The target is a MarR-type helix-turn-helix domain protein from Alphaproteobacteria. The site examined here spans a helix, a pair of strands and their adjoining loops, and the binder is a helical miniprotein of 64 residues. All structures and binding outcomes below came from computational prediction, and none was measured.

Target sequence: MNMRELENIYPSILKTIRSDKKDLTERQKGVLLTVYLMEDLQTVKSLSKHLGVSKAAISRAIDTLESYGFIRRLPDKRDKRSIIVNKTVQGKVYIDNWNESLVNPTNN

Starting binder: PPDLDKAIDYLYDAIKFYTEVADEYKNNPDLINLLIKAINDAEDRIREFAGAIEEYEKLEKALQ

The predicted pose of the binder on its target:
């Protein structure tokens, strides 16, 4: 990425910092987007495999995202002894706002 | 316990319905807040009932 490309994304970064939005790590962003954009990656095991990150690291990212209300651990409807990570209304709002900010990156 | 399993299924159906309404009326923040609360309450009950099923099965196995 040359300096012109960094100058293009810099205002978007500042807008995020100045907002009241939760400041997510890249790992947390990866987990959140995988859950919301992929249909079958809802377990610690599958997320760990998909992202190439330890199960412990995935579990910690899920803990944080759950504390923000962006995802929730729930029994799997098909096997209630198994736990899956579900989407939430609050997380959908967060994702939609994030997507909107990418459409209008410099709309000042 | 089959009654708890059925109750969990009903709670998942309720969550699905509340989520669909939230998506349809996403520009109504008062309704969204009520739906979020209803969904959270239903999810808490699912965890409670799933935990109860697990404890019942554990106790059943211990009595064999």
């Amino acid at each position: 990425m040359n300096m012109r490309e960094l100058e293009n994304i810099y205002p978007s970064i500042l807008k995020t910092i100045r907002s009241d939005k939760k400041d997510l790590t890249e790992r947390q962003k990866g987990v959140l987007l995988t859950v919301y954009l992929m249909e079958d990656l809802q377990t610690v095991k599958s997320l760990s495999k998909h992202l190439g990150v330890s199960k412990a690291a995935i579990s910690r990212a899920i803990d944080t995202l759950e504390s923000y209300g962006f995802i929730r651990r729930l029994p799997d409807k098909r096997d209630k002894r198994s736990i899956i990570v579900n989407k939430t209304v609050q997380g959908k709002v967060y994702i939609d706002n994030w997507n909107e900010s990418l459409v209008n990156p410099t709309n000042n | 316990p089959p009654d708890l399993d059925k109750a969990i299924d009903y709670l998942y159906d309720a969550i699905k319905f509340y989520t669909e309404v939230a998506d349809e009326y996403k520009n109504n923040p008062d309704l969204i807040n009520l739906l979020i609360k209803a969904i959270n309450d239903a999810e808490d009950r699912i965890r409670e009932f799933a935990g109860a099923i697990e404890e019942y099965e554990k106790l059943e196995k211990a009595l064999q």

The target's helix runs through V89 to E100, its strands include R72 to P75, I84 and N86, and the loops supply K77, K80, R81, K87 and T88. Each design was compared with its parent, the best design up to that point.

## Design 1: D23S, N40D

D23S and N40D together increased predicted affinity. The starting binder could not be placed reliably, but now S23, on its first helix, lay against target K92, and D40, on its second, formed a salt bridge with target R72. That charge pairing may have helped, though the substitutions were not separated. This became the parent.

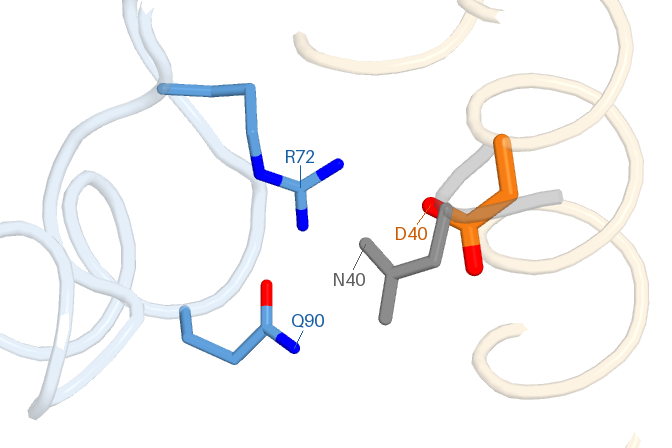
N40D beside target R72 and Q90, with the old side chain gray, the new one orange and target residues blue. Here and below, any dashes link polar atoms that lie close in one sampled model; the text goes by what most predictions agree on, which may be fewer bonds.

## Design 2: T19I, F49Y, A52L

Predicted affinity increased greatly with T19I, F49Y and A52L. On the first helix, T19 had only grazed target T88, V89 and K92, whereas I19 nestled against K87, T88 and K92. Binder S23 also gained a hydrogen bond to target D96. Positions 49 and 52 made no consistent target contact before or after, so better nonpolar packing at 19 is a plausible but unproven explanation. All three were carried forward.

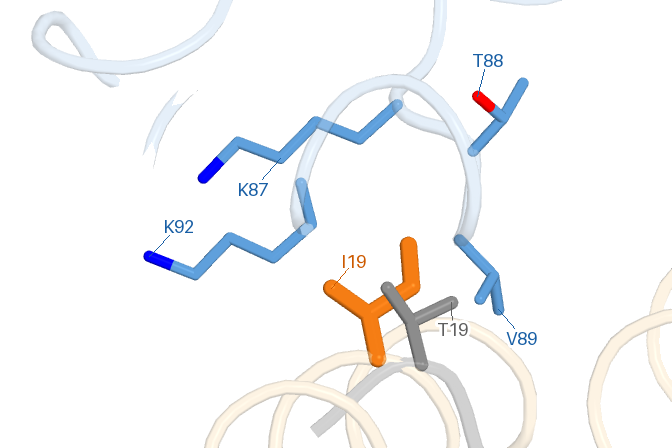
T19I with target K87, T88, V89 and K92.

## Design 3: I15T, E43A, I46L

Combining I15T, E43A and I46L sharply decreased predicted affinity and left the binding mode unresolved. In the parent, I15 had brushed target N86, I46 had rested on P75, and E43 had lain along R72 and L74, forming a salt bridge with the arginine. Alanine cannot make that bridge, which may account for part of the loss.

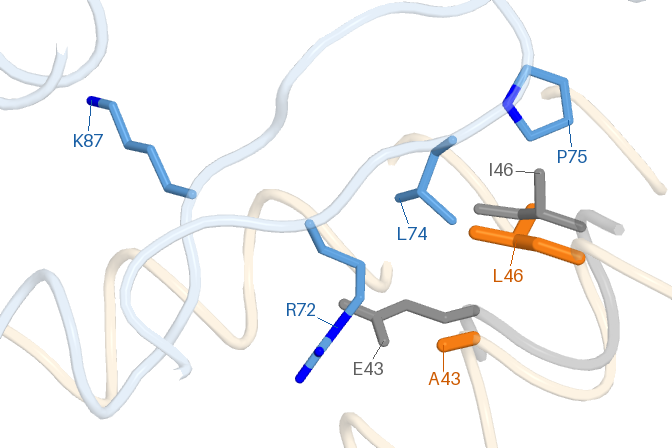
E43A and I46L overlaid on the parent's pose, near target R72, L74 and P75.

## Design 4: K26R

K26R, in the loop between the binder's helices, left predicted affinity essentially unchanged. Arginine kept the salt bridge to target E100 and traded a hydrogen bond with N97 for contact with D96, while binder D40 regained its bridge to R72. Either cation seemed to suit this acidic patch, and the parent kept lysine.

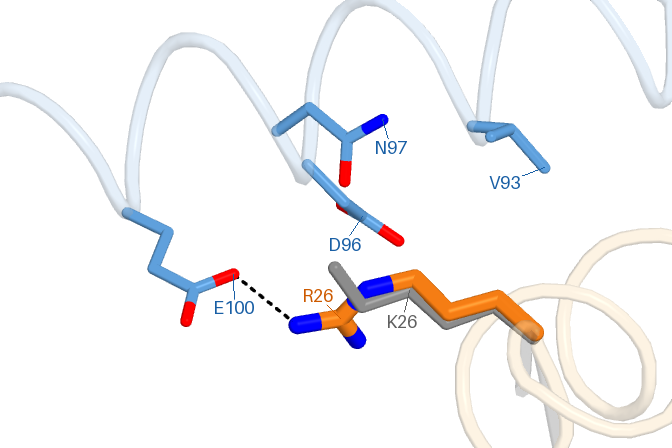
K26R with target V93, D96, N97 and E100.

## Design 5: S23Y

Predicted affinity decreased with S23Y. Tyrosine touched target K92 and D96 but lacked serine's hydrogen bond to D96. The longer side chain probably carried its hydroxyl out of position, and extra bulk did not compensate.

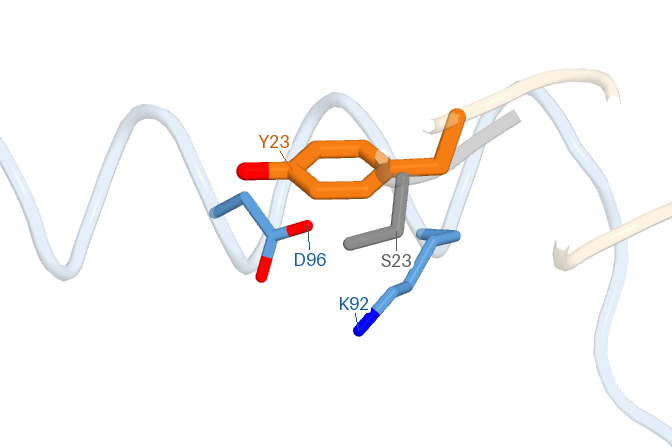
S23Y with target K92 and D96.

## Design 6: D9H, I19Q

The pair D9H and I19Q decreased predicted affinity. H9 made fuller contact with target K77 than aspartate had. Q19 hydrogen-bonded to the backbone of target K87 but gave up isoleucine's packing against K87, T88 and K92, and binder S23 lost its hold on K92 and D96. The new polar contact may have been a poor exchange, although D9H could also have contributed.

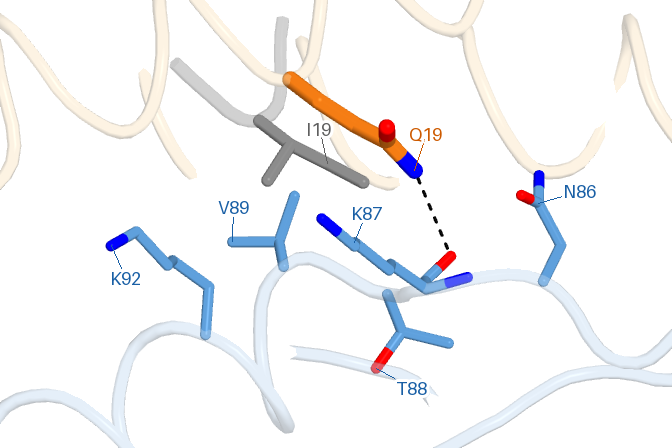
I19Q with target K87, T88, V89 and K92.

## Design 7: I39A

I39A produced a large increase in predicted affinity. This second-helix position made only glancing contact with target V89 as either residue, so the gains lay elsewhere: binder K26 met target V93, L35 met V89, and D40 recovered its salt bridge with R72. Removing bulk perhaps let the binder seat more closely against the target helix. This design became the parent.

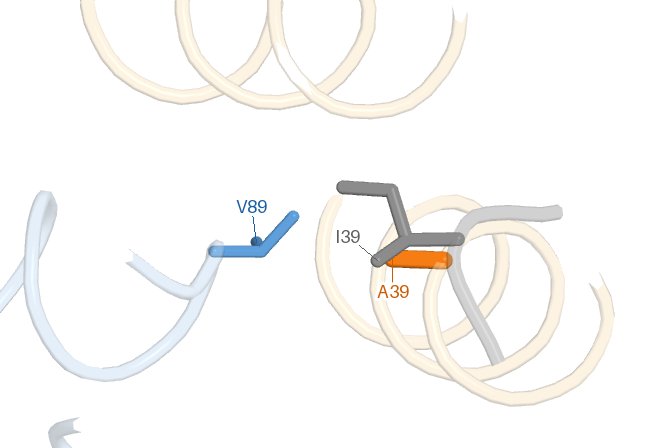
I39A beside target V89.

## Design 8: I32V

With I32V, predicted affinity held about level. Isoleucine, early in the second helix, had leaned on target V93, while valine only skimmed V89 and V93. Close packing here appeared dispensable, and the parent stayed as it was.

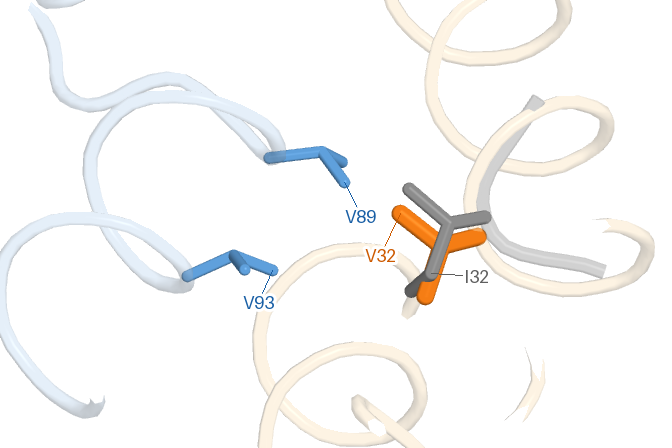
I32V with target V89 and V93.

## Design 9: Y12F, E43K

Y12F with E43K caused a steep decrease in predicted affinity, and no dependable complex emerged. Y12, on the first helix, had fitted against target L74, K77, I84 and N86 and hydrogen-bonded to the backbone of P75. Phenylalanine lacks the hydroxyl for that bond, and lysine at 43 would put a positive charge beside target R72. Either could have been costly.

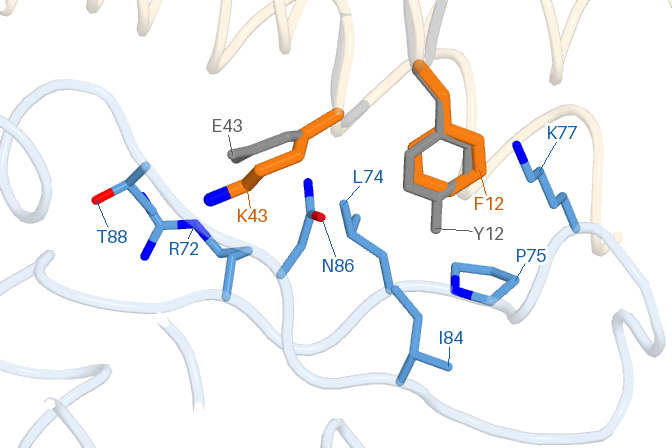
Y12F and E43K overlaid on the parent's pose, near target R72, L74, P75, K77, I84 and N86.

## Design 10: I36K

I36K made little difference to predicted affinity. Isoleucine had covered target V89 and Q90, which lysine reached only lightly. The position probably lies near enough to solvent to accommodate a charge. The substitution was not kept.

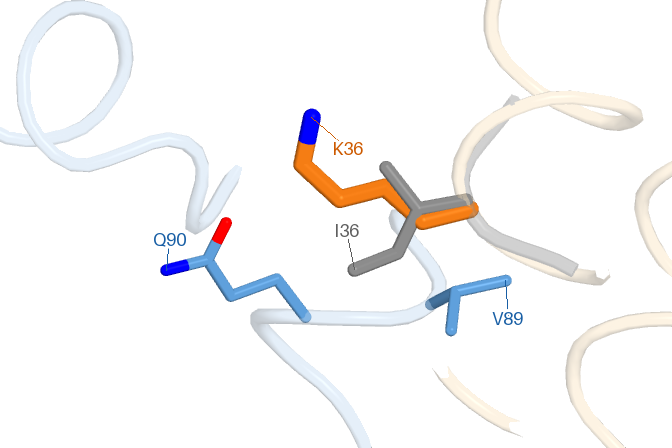
I36K with target V89 and Q90.

## Design 11: D9N, L35A

Predicted affinity barely moved with D9N and L35A. N9 grazed target K77 as aspartate had, and A35 still contacted V89. Binder K26 lost its contacts with target V93, D96 and N97 at no evident net cost. Neither the acid at 9 nor the long side chain at 35 seemed essential, and the parent was retained.

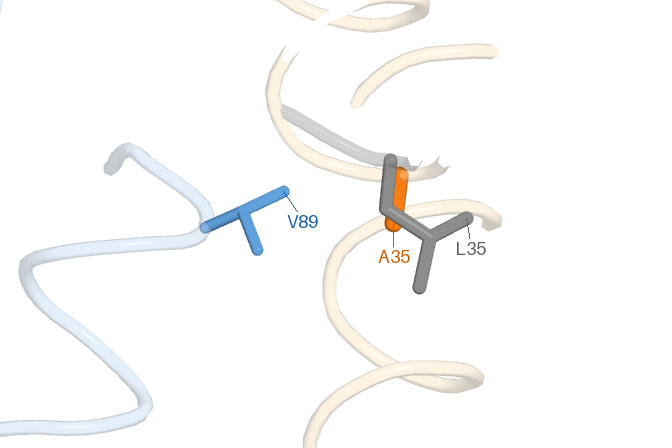
L35A beside target V89.

## Design 12: I19R, D41W, I46K

I19R, D41W and I46K decreased predicted affinity severely, leaving the binder's placement uncertain. I19 had been cradled by target K87, T88, V89 and K92, and I46 had sat on P75. Both became cations facing an already basic surface, a likely mismatch. D41 had no regular target contact, so the contacts say little about the tryptophan.

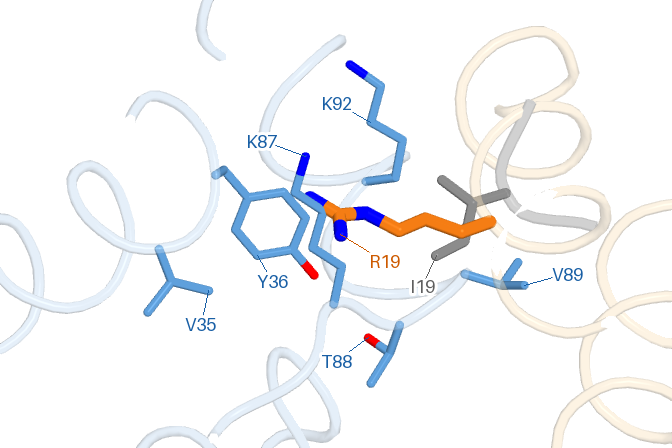
I19R overlaid on the parent's pose, with target V35, Y36, K87, T88, V89 and K92.

## Design 13: I32F, E43D

A large decrease in predicted affinity followed I32F and E43D. F32 contacted target V89 as well as V93, and D43 preserved glutamate's contacts, including the R72 salt bridge. Elsewhere, binder K26 parted from target D96, and A50 from K80. A bulkier ring or a shorter acid may have shifted the binder, but the contacts do not explain so large a drop.

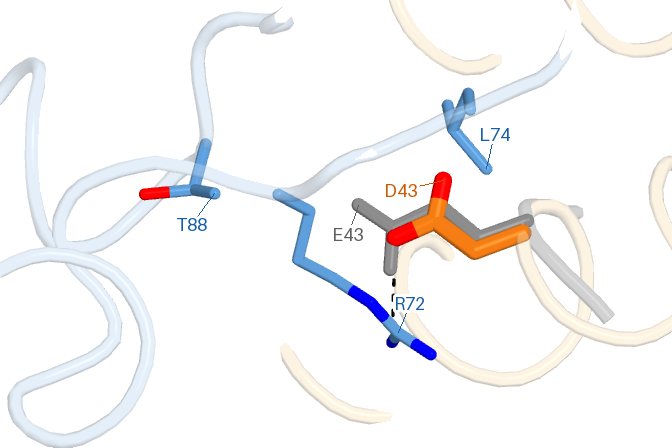
E43D with target R72, L74 and T88.

## Design 14: Y12H, L35R, R47K

Y12H, L35R and R47K together decreased predicted affinity heavily, and the model gave no trustworthy arrangement. Histidine would not reproduce tyrosine's reach to the target P75 backbone, and R35 put a charge where leucine had met target V89. R47, despite lying near the positive target R72, had contacted L74 and hydrogen-bonded to the R73 backbone, which lysine might do less well. The individual costs remained unknown.

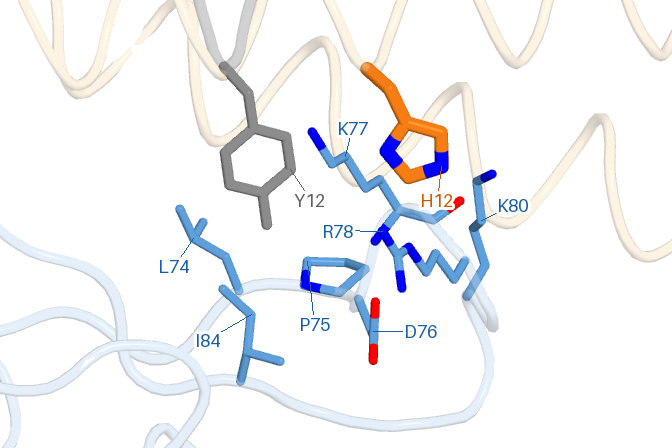
Y12H overlaid on the parent's pose, near target L74, P75, K77 and I84.

## Design 15: Y12E, I19R, K26R

Predicted affinity decreased with Y12E, I19R and K26R. E12 kept only a faint contact with target K77, losing tyrosine's packing and backbone hydrogen bond. R19 retained isoleucine's neighbours but brought its charge near target K87, and binder L35 left V89. New salt bridges, from R26 to target D96 and from D9 to target K77, did not make up the difference. Since K26R alone had been neutral in an earlier parent, positions 12 and 19 were the likelier causes.

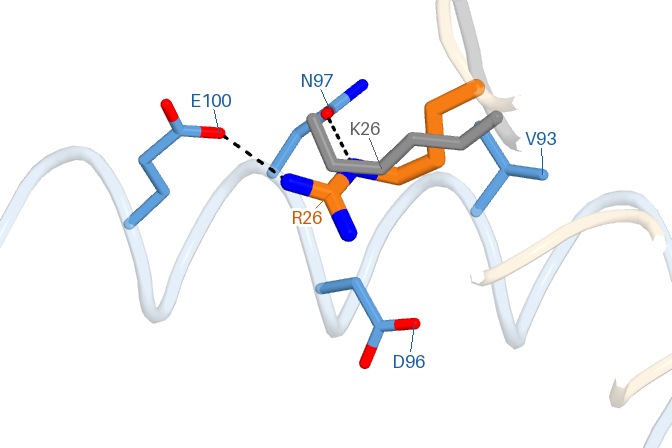
K26R with target V93, D96, N97 and E100.

## Design 16: I19M, I46P, R47F

With I19M, I46P and R47F, predicted affinity decreased drastically and no clear binding mode remained. Proline at 46 probably distorted the second helix where it met target P75, and F47 could not supply arginine's hydrogen bond to the target R73 backbone. Methionine kept position 19 nonpolar, but its own effect could not be judged.

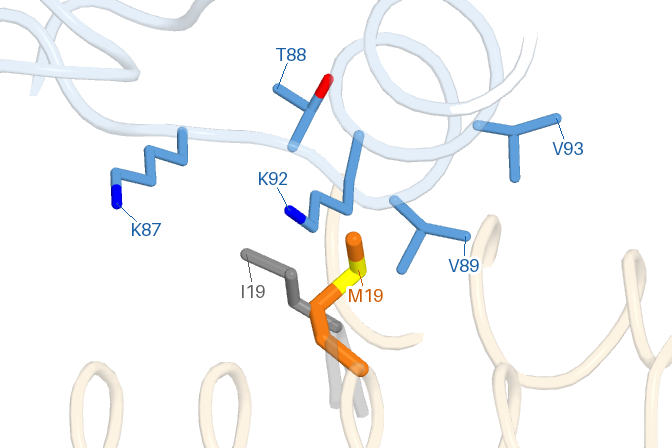
I19M overlaid on the parent's pose, near target K87, T88, V89 and K92.

## Design 17: I19V, E43Y, I46M

The combination of I19V, E43Y and I46M decreased predicted affinity. V19 kept isoleucine's partners, while M46 moved from target P75 to L74. Y43 exchanged the R72 salt bridge for hydrogen bonds to target N86 and the K87 backbone. Binder D9, D44 and E57 gained bridges to target K77, R72 and K80, respectively, but first-helix contacts were lost between I8 and target K80, Y12 and N86, and S23 and K92. Added ion pairs apparently did not offset the altered fit.

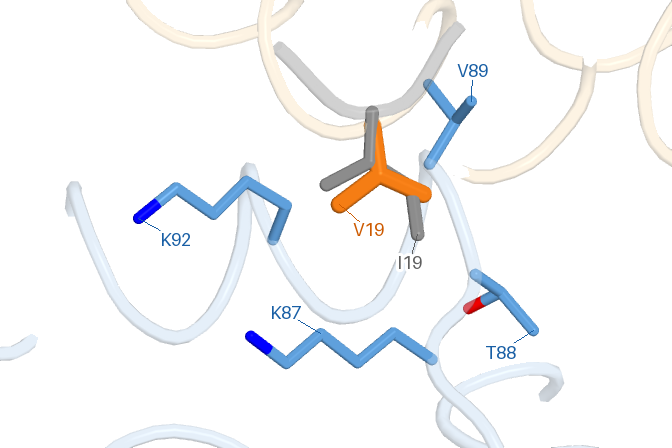
I19V with target K87, T88, V89 and K92.

## Design 18: I32V, A39P, I53P

I32V, A39P and I53P brought a major decrease in predicted affinity, with no reliable complex. A39 and I53 had only brushed target V89 and K80, and I32V alone had been tolerated. The prolines therefore probably acted by breaking backbone hydrogen bonds in the binder's second helix.

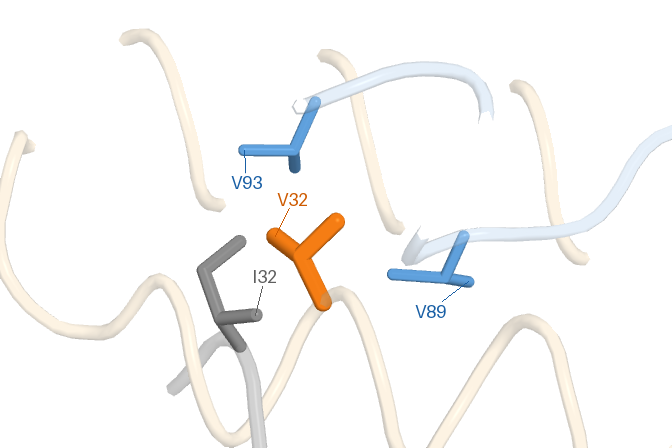
I32V overlaid on the parent's pose, near target V89 and V93.

## The overall best design

Design 7 was the best, carrying T19I, D23S, I39A, N40D, F49Y and A52L. Its predicted affinity was far above that of the start, and its interface was modelled with confidence.

Final binder: PPDLDKAIDYLYDAIKFYIEVASEYKNNPDLINLLIKAADDAEDRIREYAGLIEEYEKLEKALQ

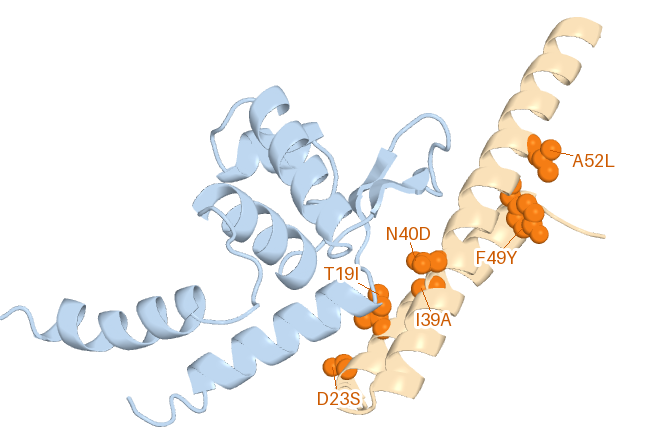
The final complex, with the target pale blue, the binder pale orange and side chains that differ from the start as orange spheres.

## What the predictions favored

Along the target's strands, the predictions favored tyrosine at binder position 12, against L74 and I84 and bonded to the P75 backbone, with glutamate at 43 pairing with R72, isoleucine at 46 on P75 and arginine at 47 reaching the R73 backbone. These were only altered in combinations, so their individual importance is inferred. Binder D40 also paired with target R72, and D5 and E57 with K80 and R81.

Along the target's helix, the preferred pattern was nonpolar isoleucine at 19 between K87 and K92, a small hydrogen-bonding serine at 23 for D96, and lysine or arginine at 26 for E100. The clearest single lesson was alanine in place of isoleucine at 39, facing target V89. Binder positions 9, 32, 35 and 36 tolerated some change.

The predictions argued against bulk at 23 and 39, and less directly against positive charge at 19, 43 and 46, loss of the tyrosine at 12, and proline within the second helix.